Researcher: The target is an RNA polymerase sigma-70 region 2 domain-containing protein from Rossellomorea.

Target sequence: MIFADMESIMRKIYKYCLSLTKSACQAEDLVQETMLKAYNVKSCEPGRILTISFLYTTAKNLFIDEKRRRVTGSVLKCKLLISQRKG

Starting minibinder: SIEEIKRRLKELMEEAARKLEEIRRRRRRLSERERRKFRFFRRLKRLYNRAIDEIVERGEPEIEFLYYLVEWYRKRLQ

Predicted complex (target, then binder):
């Protein structure tokens, strides 16, 4: 199902990500990370059916995680800048 | 067949690489968005290399997913 209508699905995910991030650039990045996560799930569980609902949940979780990291990063930025070698 | 899908995926990867190289040739300094495009391509390339690795058996749906993801990415390169 997801593979047969990828253009429509990507547009829906993009619009959702745009509503979350309020930034076209950030929305595009969030879509990319969401689809990478979805691919990894499909790769590990080939029989799993990926739904649009799964993609929305995945995008939302990634957005929330990024917000938490941004807040945590601001608080810990002065102390952990040296220890954070990967983004 | 899975062989045909892999062949078409290879063509998409090569086309995306050519478009990225054109962007690099036209710009002395890449924007943040352009740098993100290059970083994402490297991640796609790693997935592609693993997908064509015959030691690890890959199903047709996994290869198809990667094919559509790369196609979506390529269209956004212009």

Modeller: All structures and binding effects here come from computational prediction, and none is an experimental measurement.

Researcher: The first change is Leu66Ile, in the binder's third helix, where leucine rests against target Tyr39. Does it undermine what the starting design does well?

Modeller: Yes, predicted binding is weaker, so we keep the start. Isoleucine still meets Tyr39, but binder Arg58 loses its hydrogen bond to target Ser43. Branching nearer the backbone may subtly alter the fit.

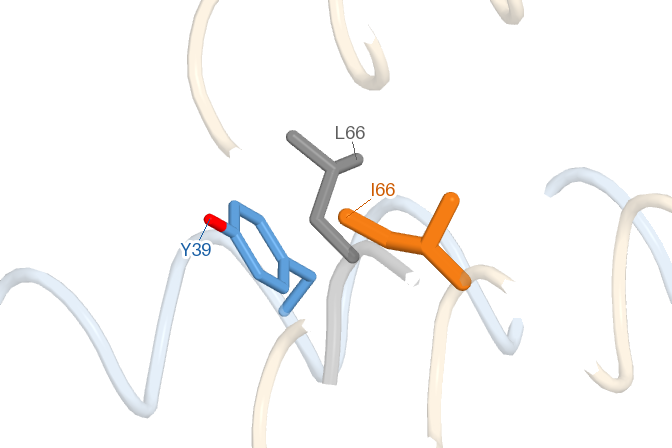
Leu66Ile beside target Tyr39, with the old side chain gray, the new one orange and target residues blue. Only one of the repeated predictions is pictured each time, with dashes for its possible hydrogen bonds; some don't hold up in repeat predictions, and the text doesn't count them.

Researcher: Next come Arg36Glu and Arg43Met, in the second helix. Arg36 forms a salt bridge with target Asp29, while Arg43 forms one with target Glu33 and touches target Leu36. What is predicted?

Modeller: Decline, and a steep one. The binder has no reliable placement. Removing positive charges from an acidic patch and adding a negative one probably spoils the attraction.

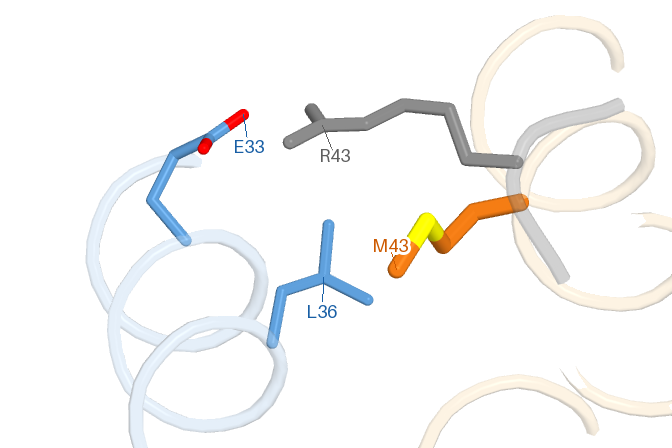
Arg43Met near target Glu33 and Leu36, with the variant overlaid on the earlier pose.

Researcher: Binder Arg39, also in the second helix, makes no lasting contact with the target. How would you summarise Arg39Glu?

Modeller: Greatly enhanced predicted binding, making this the best design so far. Glutamate makes no lasting contact either, though binder Leu69 gains target Gln32, and binder Trp72 trades Gln32 for target Tyr14. The contacts don't explain so large a gain. Perhaps glutamate steadies this arginine-rich helix by easing internal repulsion.

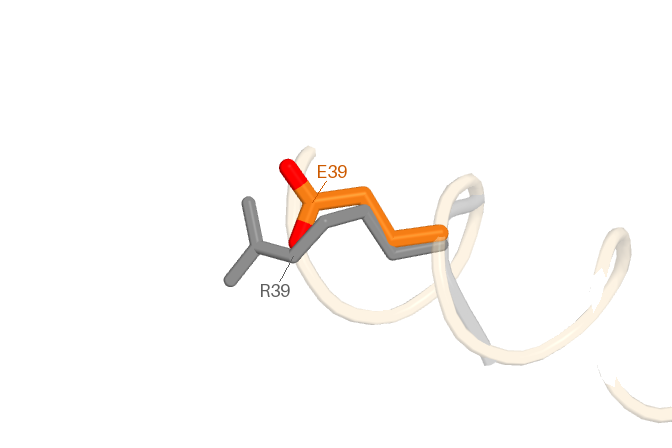
Arg39Glu, with the old binder overlaid on the new pose and no target residue near enough to draw.

Researcher: In that design, binder Lys37 pairs with target Asp29 and hydrogen-bonds to Gln32. Binder Glu62, in the third helix, lies against target Tyr39 and Ser43, hydrogen-bonding to the serine. Do Lys37Gln and Glu62Met together undermine it?

Modeller: Yes, modelled binding falls. The binder shifts and Gln37 disengages. Met62 touches target Tyr39, Lys42 and Ser43 without the hydrogen bond. The lost polar links may be responsible.

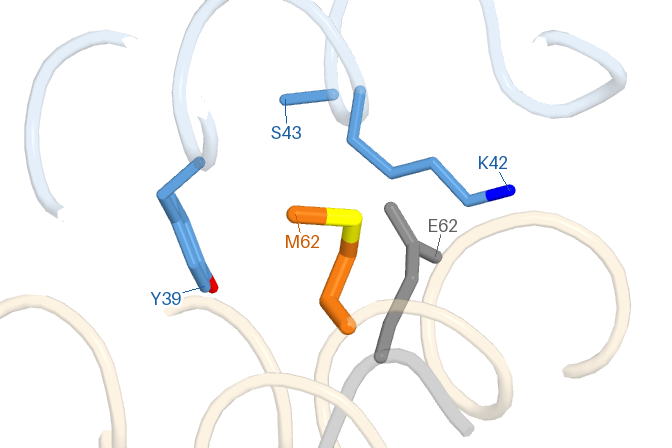
Glu62Met with target Tyr39, Lys42 and Ser43.

Researcher: Now Glu62Met, again replacing the partner of target Tyr39 and Ser43, comes with Tyr73Val. That third-helix tyrosine only grazes target Gln32. One word?

Modeller: Decline, predicted to be large. Met62 sits much as before, Val73 has no stable contact, and binder Arg58 also loses its bond to Ser43. Valine is short and poorly suited to helices, which may contribute.

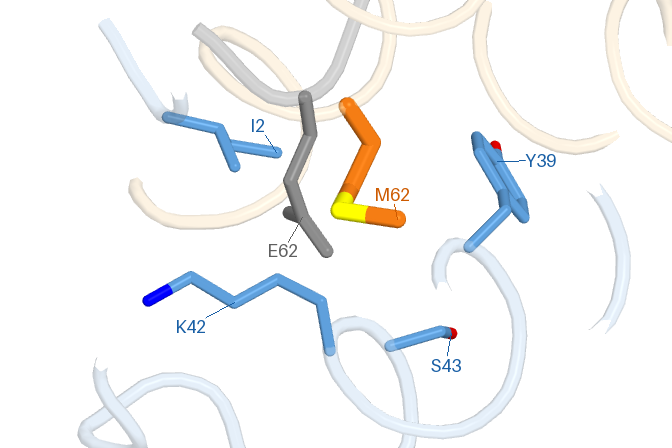
Glu62Met among target Ile2, Tyr39, Lys42 and Ser43.

Researcher: What is your summary of Lys37Gln alone, replacing the lysine that holds target Asp29 and Gln32?

Modeller: Sharply reduced predicted binding. Glutamine keeps neither link, and binder Leu69 loses Gln32. In this design, the lysine's charge and reach appear important. The drop is greater than with Glu62Met present, so methionine at 62 cannot simply be called harmful.

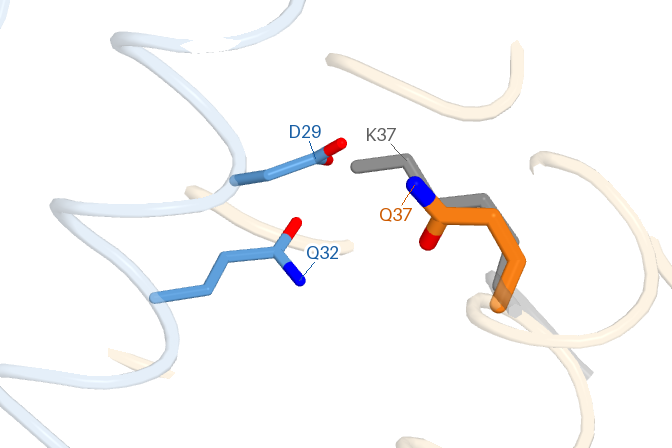
Lys37Gln near target Asp29 and Gln32.

Researcher: Consider Phe65Ser with Glu71Leu, both in the third helix. Phe65 nestles among target Phe3, Met6, Met35, Ala38 and Tyr39, while Glu71 has no regular partner. Do they undermine the best design so far?

Modeller: Yes, severely, according to the prediction, and the binding arrangement becomes uncertain. Small, polar serine would leave that hydrophobic pocket unfilled, which seems the likelier cause.

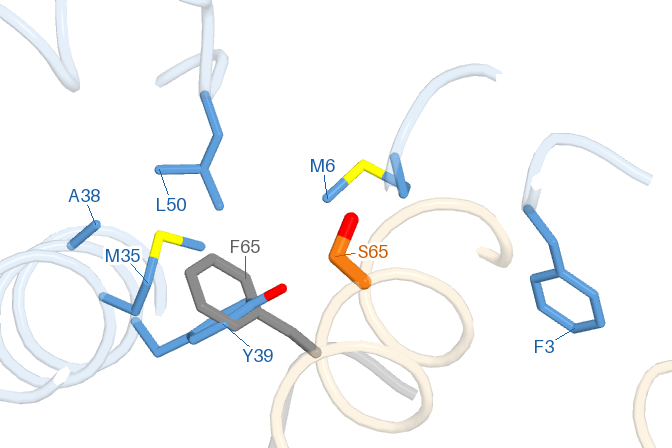
Phe65Ser amid target Phe3, Met6, Met35, Ala38, Tyr39 and Leu50.

Researcher: Phe65Met changes the same pocket residue, alongside Tyr73Val at the light contact with target Gln32. Your prediction?

Modeller: Decline, by a wide margin. Met65 keeps target Phe3, Ala38 and Tyr39, and exchanges Met6 and Met35 for Ile2, Lys42 and Leu50. Val73 skims Gln32. The pocket stays occupied, and both variants containing Tyr73Val fare badly, so valine is a suspect, though never isolated.

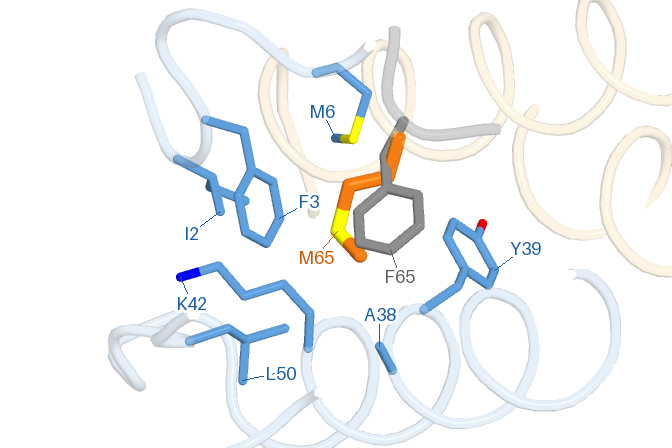
Phe65Met with target Ile2, Phe3, Met6, Ala38, Tyr39, Lys42 and Leu50.

Researcher: Next are Ile55Leu, Glu62Met and Trp72Tyr. Ile55 is a loop residue with no settled target contact, and Glu62 meets target Tyr39 and Ser43. Trp72, in the third helix, touches target Met10, Tyr14, Glu28 and Val31, hydrogen-bonding to Glu28's backbone. Your summary?

Modeller: Much reduced binding is expected. The binder moves, and Tyr72 lies against target Glu7 and Met10. Leu55 stays unengaged, Met62 lacks the Ser43 bond, and binder Lys37 loses target Asp29. The new position may not repay those losses.

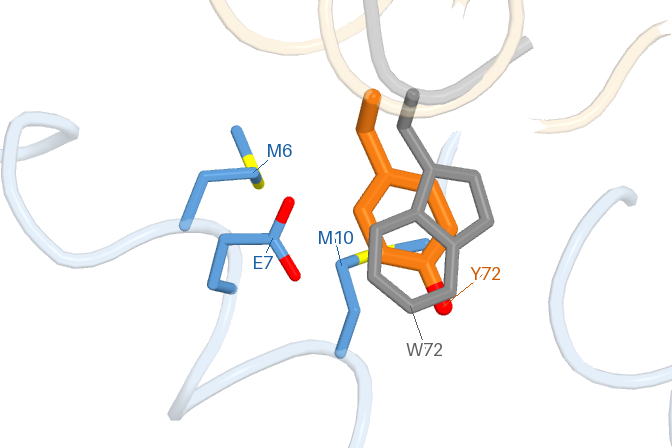
Trp72Tyr near target Met6, Glu7 and Met10, with the old binder overlaid on the new pose.

Researcher: Binder Phe40, in the second helix, covers target Gln32, Glu33 and Leu36, and binder Leu66 touches target Tyr39. Do Phe40Leu and Leu66Met undermine the best design so far?

Modeller: Yes, predicted binding drops heavily. Met66 keeps Tyr39, but Leu40 swaps Leu36 for target Asp29, and binder Glu62 loses its Ser43 bond. Leucine may cover this surface less well than a broad ring, although either change could be at fault.

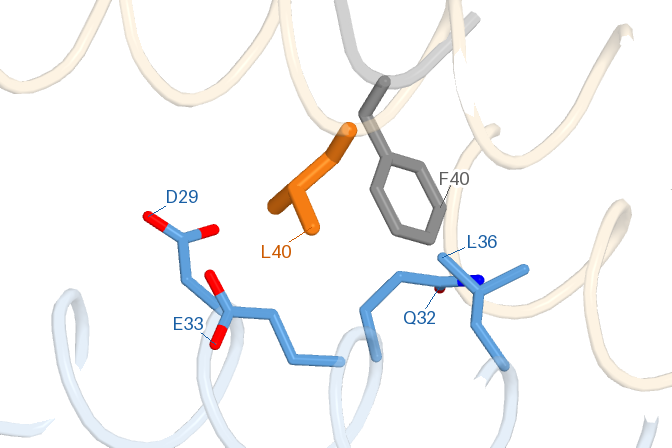
Phe40Leu with target Asp29, Gln32, Glu33 and Leu36.

Researcher: Take Arg43Lys, at the contact with target Glu33 and Leu36, together with Phe65Met in the hydrophobic pocket. In one word?

Modeller: Improvement, in the prediction, so both enter the best design so far. Lys43 loses the salt bridge and only brushes Leu36. Met65 touches target Met6, Ala38, Tyr39, Lys42 and Leu50. Its flexible chain may suit the pocket, but credit is uncertain, given how poorly it fares alongside Tyr73Val.

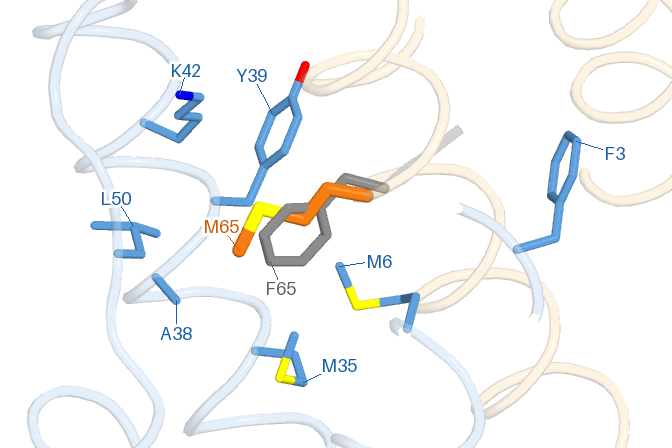
Phe65Met surrounded by target Phe3, Met6, Met35, Ala38, Tyr39, Lys42 and Leu50.

Researcher: Now Lys37Glu, Phe40Ala and Glu62Lys. Lys37 holds target Asp29 and Gln32, Phe40 covers Gln32, Glu33 and Leu36, and Glu62 hydrogen-bonds to target Tyr39 and Ser43. How would you sum it up?

Modeller: Greatly reduced predicted binding, with no dependable docking. Glu37 could repel Asp29, alanine removes the ring, and Lys62 could repel target Lys42. Any of these might contribute.

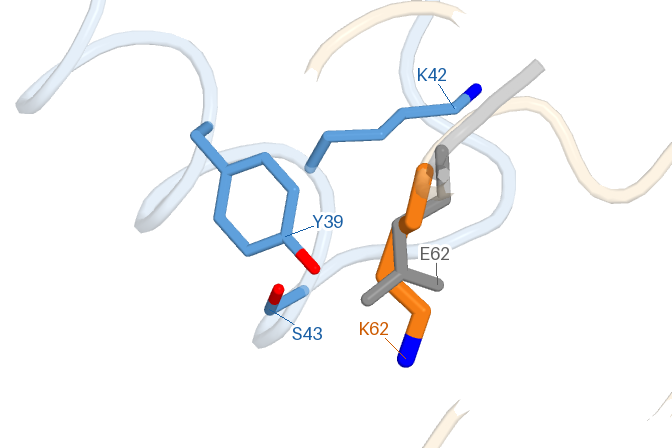
Glu62Lys near target Tyr39, Lys42 and Ser43.

Researcher: Leu12Val alters a first-helix residue with no lasting target contact. It comes with Lys37Gln, at the link to target Asp29 and Gln32, and Trp72Tyr, beside target Met10, Tyr14, Glu28 and Val31. Do they undermine the best design so far?

Modeller: No, they build on it. Predicted binding improves, and we keep all three. Val12 and Gln37 have no steady partners, but the binder shifts, placing Tyr72 against target Met6, Glu7 and Met10. Binder Tyr68 gains target Ala4, and binder Lys43 pairs with target Glu33. Lys37Gln and Trp72Tyr each appear in poorer variants, so the benefit seems to depend on context. Perhaps this position no longer needs Lys37.

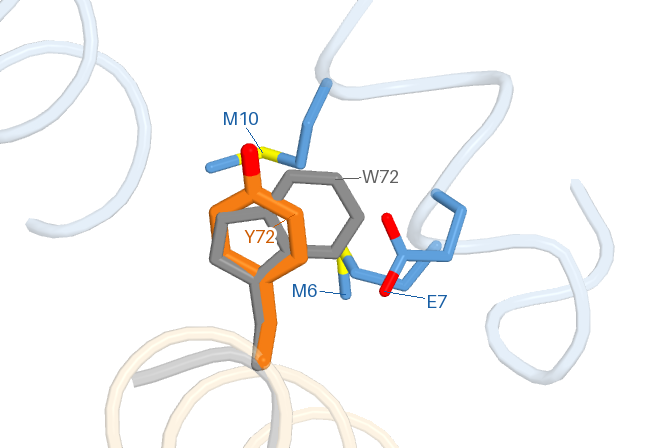
Trp72Tyr by target Met6, Glu7 and Met10, with the old binder overlaid on the new pose.

Researcher: From there, consider Leu47Tyr, Leu69Tyr and Tyr72Trp. Leu47, in the second helix, touches target Tyr39. In the third, Leu69 touches target Met35, and Tyr72 meets Met6, Glu7 and Met10. One word?

Modeller: Decline, a large predicted one, with no trustworthy placement. Enlarging all three side chains may overcrowd the interface.

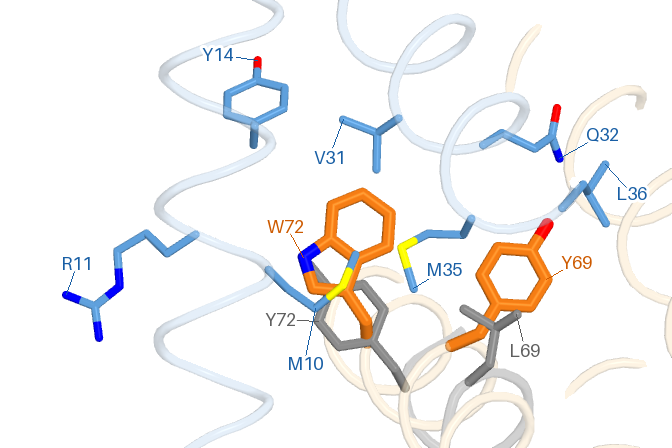
Leu69Tyr and Tyr72Trp near target Met10, Arg11, Tyr14, Val31, Gln32, Met35 and Leu36.

Researcher: Binder Arg50, in the second helix, hydrogen-bonds to target Asn40, and binder Tyr73 now rests on target Met10 and Gln32. Summarise Arg50Asn with Tyr73Met.

Modeller: Strongly reduced binding in the model. Neither replacement holds a contact, and binder Tyr68 and Tyr72 also lose partners. Asparagine is probably too short, and the ring at 73 may support its neighbours.

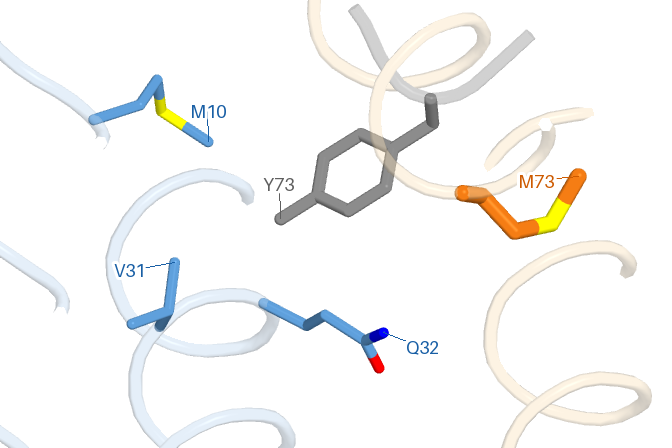
Tyr73Met near target Met10, Val31 and Gln32.

Researcher: Next are Arg36Ala, Leu69Ile and Tyr72Trp. Arg36 pairs with target Asp29, Leu69 touches Met35, and Tyr72 lies against Met6, Glu7 and Met10. Do these undermine the best design so far?

Modeller: Yes, predicted binding is far weaker. Ala36 disengages, while Ile69 touches target Met35 and Tyr39. The binder shifts, Trp72 regains its old site around target Tyr14, Glu28 and Val31, and binder Lys43 loses target Glu33. The new contacts apparently cannot offset the disruption.

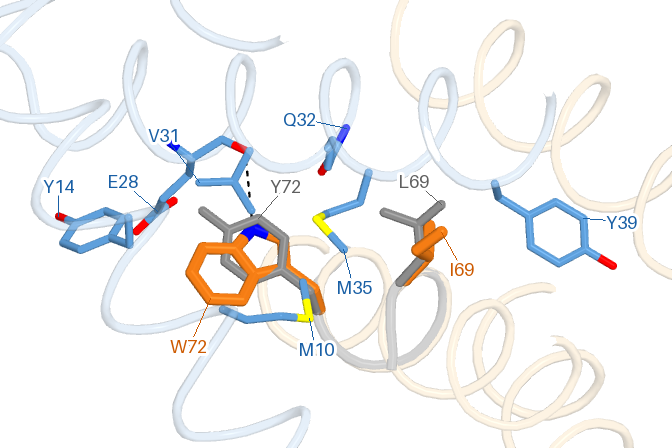
Tyr72Trp and Leu69Ile with target Met10, Tyr14, Glu28, Val31, Gln32, Met35 and Tyr39, the old binder overlaid on the new pose.

Researcher: Binder Leu44, in the second helix, just brushes target Leu36. Arg76, in the third, forms a salt bridge with target Glu7. A verdict on Leu44Glu with Arg76Lys?

Modeller: Decline, predicted to be severe, leaving the binder's position unresolved. Lysine keeps its charge, so I suspect the glutamate beside a hydrophobic residue more, though this pairing cannot separate them.

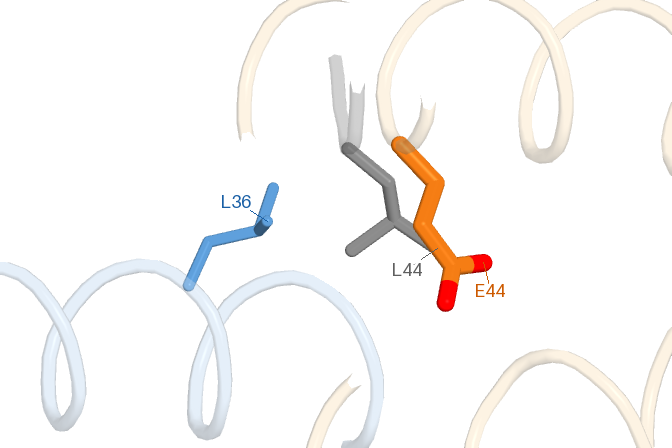
Leu44Glu near target Leu36, with the variant overlaid on the earlier pose.

Researcher: And your summary of Leu47Tyr alone, where leucine sits against target Tyr39?

Modeller: Much reduced predicted binding. Tyr47 touches target Leu36, Tyr39 and Asn40 and hydrogen-bonds to Asn40, yet binder Tyr68 loses target Ala4 and Met6. The bulkier ring may gain local contacts by disturbing the fit farther away.

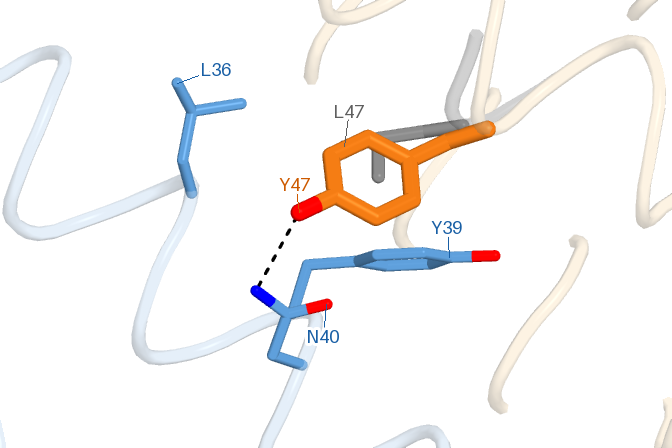
Leu47Tyr with target Leu36, Tyr39 and Asn40.

Researcher: Which design comes out best overall?

Modeller: The one carrying Leu12Val, Lys37Gln, Arg39Glu, Arg43Lys, Phe65Met and Trp72Tyr. It is predicted to bind far better than the start, with a confidently modelled interface.

Final sequence: SIEEIKRRLKEVMEEAARKLEEIRRRRRRLSERERRQFEFFRKLKRLYNRAIDEIVERGEPEIEMLYYLVEYYRKRLQ

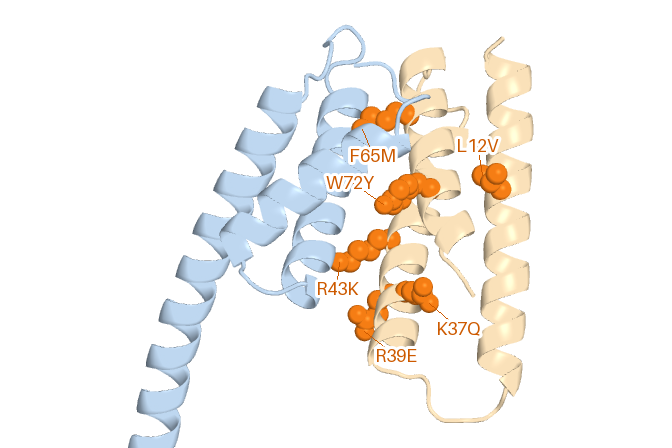
The final complex, with the target pale blue, the binder pale orange and the side chains that differ from the start as orange spheres.

Researcher: What does this target want from a binder?

Modeller: The predictions favor a hydrophobic centre with polar edges. Binder Met65 fills the pocket around target Phe3, Ala38, Tyr39 and Leu50. Leucines at 47 and 66 meet target Tyr39, Leu69 meets Met35, and Phe40 covers Gln32 and Leu36. Tyrosines at 68, 72 and 73 lie along the target's N-terminal stretch, from Phe3 to Met10.

At the edges, they favor positive side chains at binder positions 36, 43 and 76, facing target Asp29, Glu33 and Glu7. Binder Arg50 hydrogen-bonds to target Asn40, and binder Arg58 and Glu62 to target Ser43. Glutamate at binder position 39 is the only gain traced to a single change, despite having no steady target contact.

The predictions argue against tyrosine at 47 and isoleucine at 66. From combined changes, they more tentatively discourage acids facing the acidic patch, a small polar residue at 65, and losing the rings at 40 or 73. Choices at 37, 65 and 72 appear to depend on the rest of the binder, so they are best judged in combination.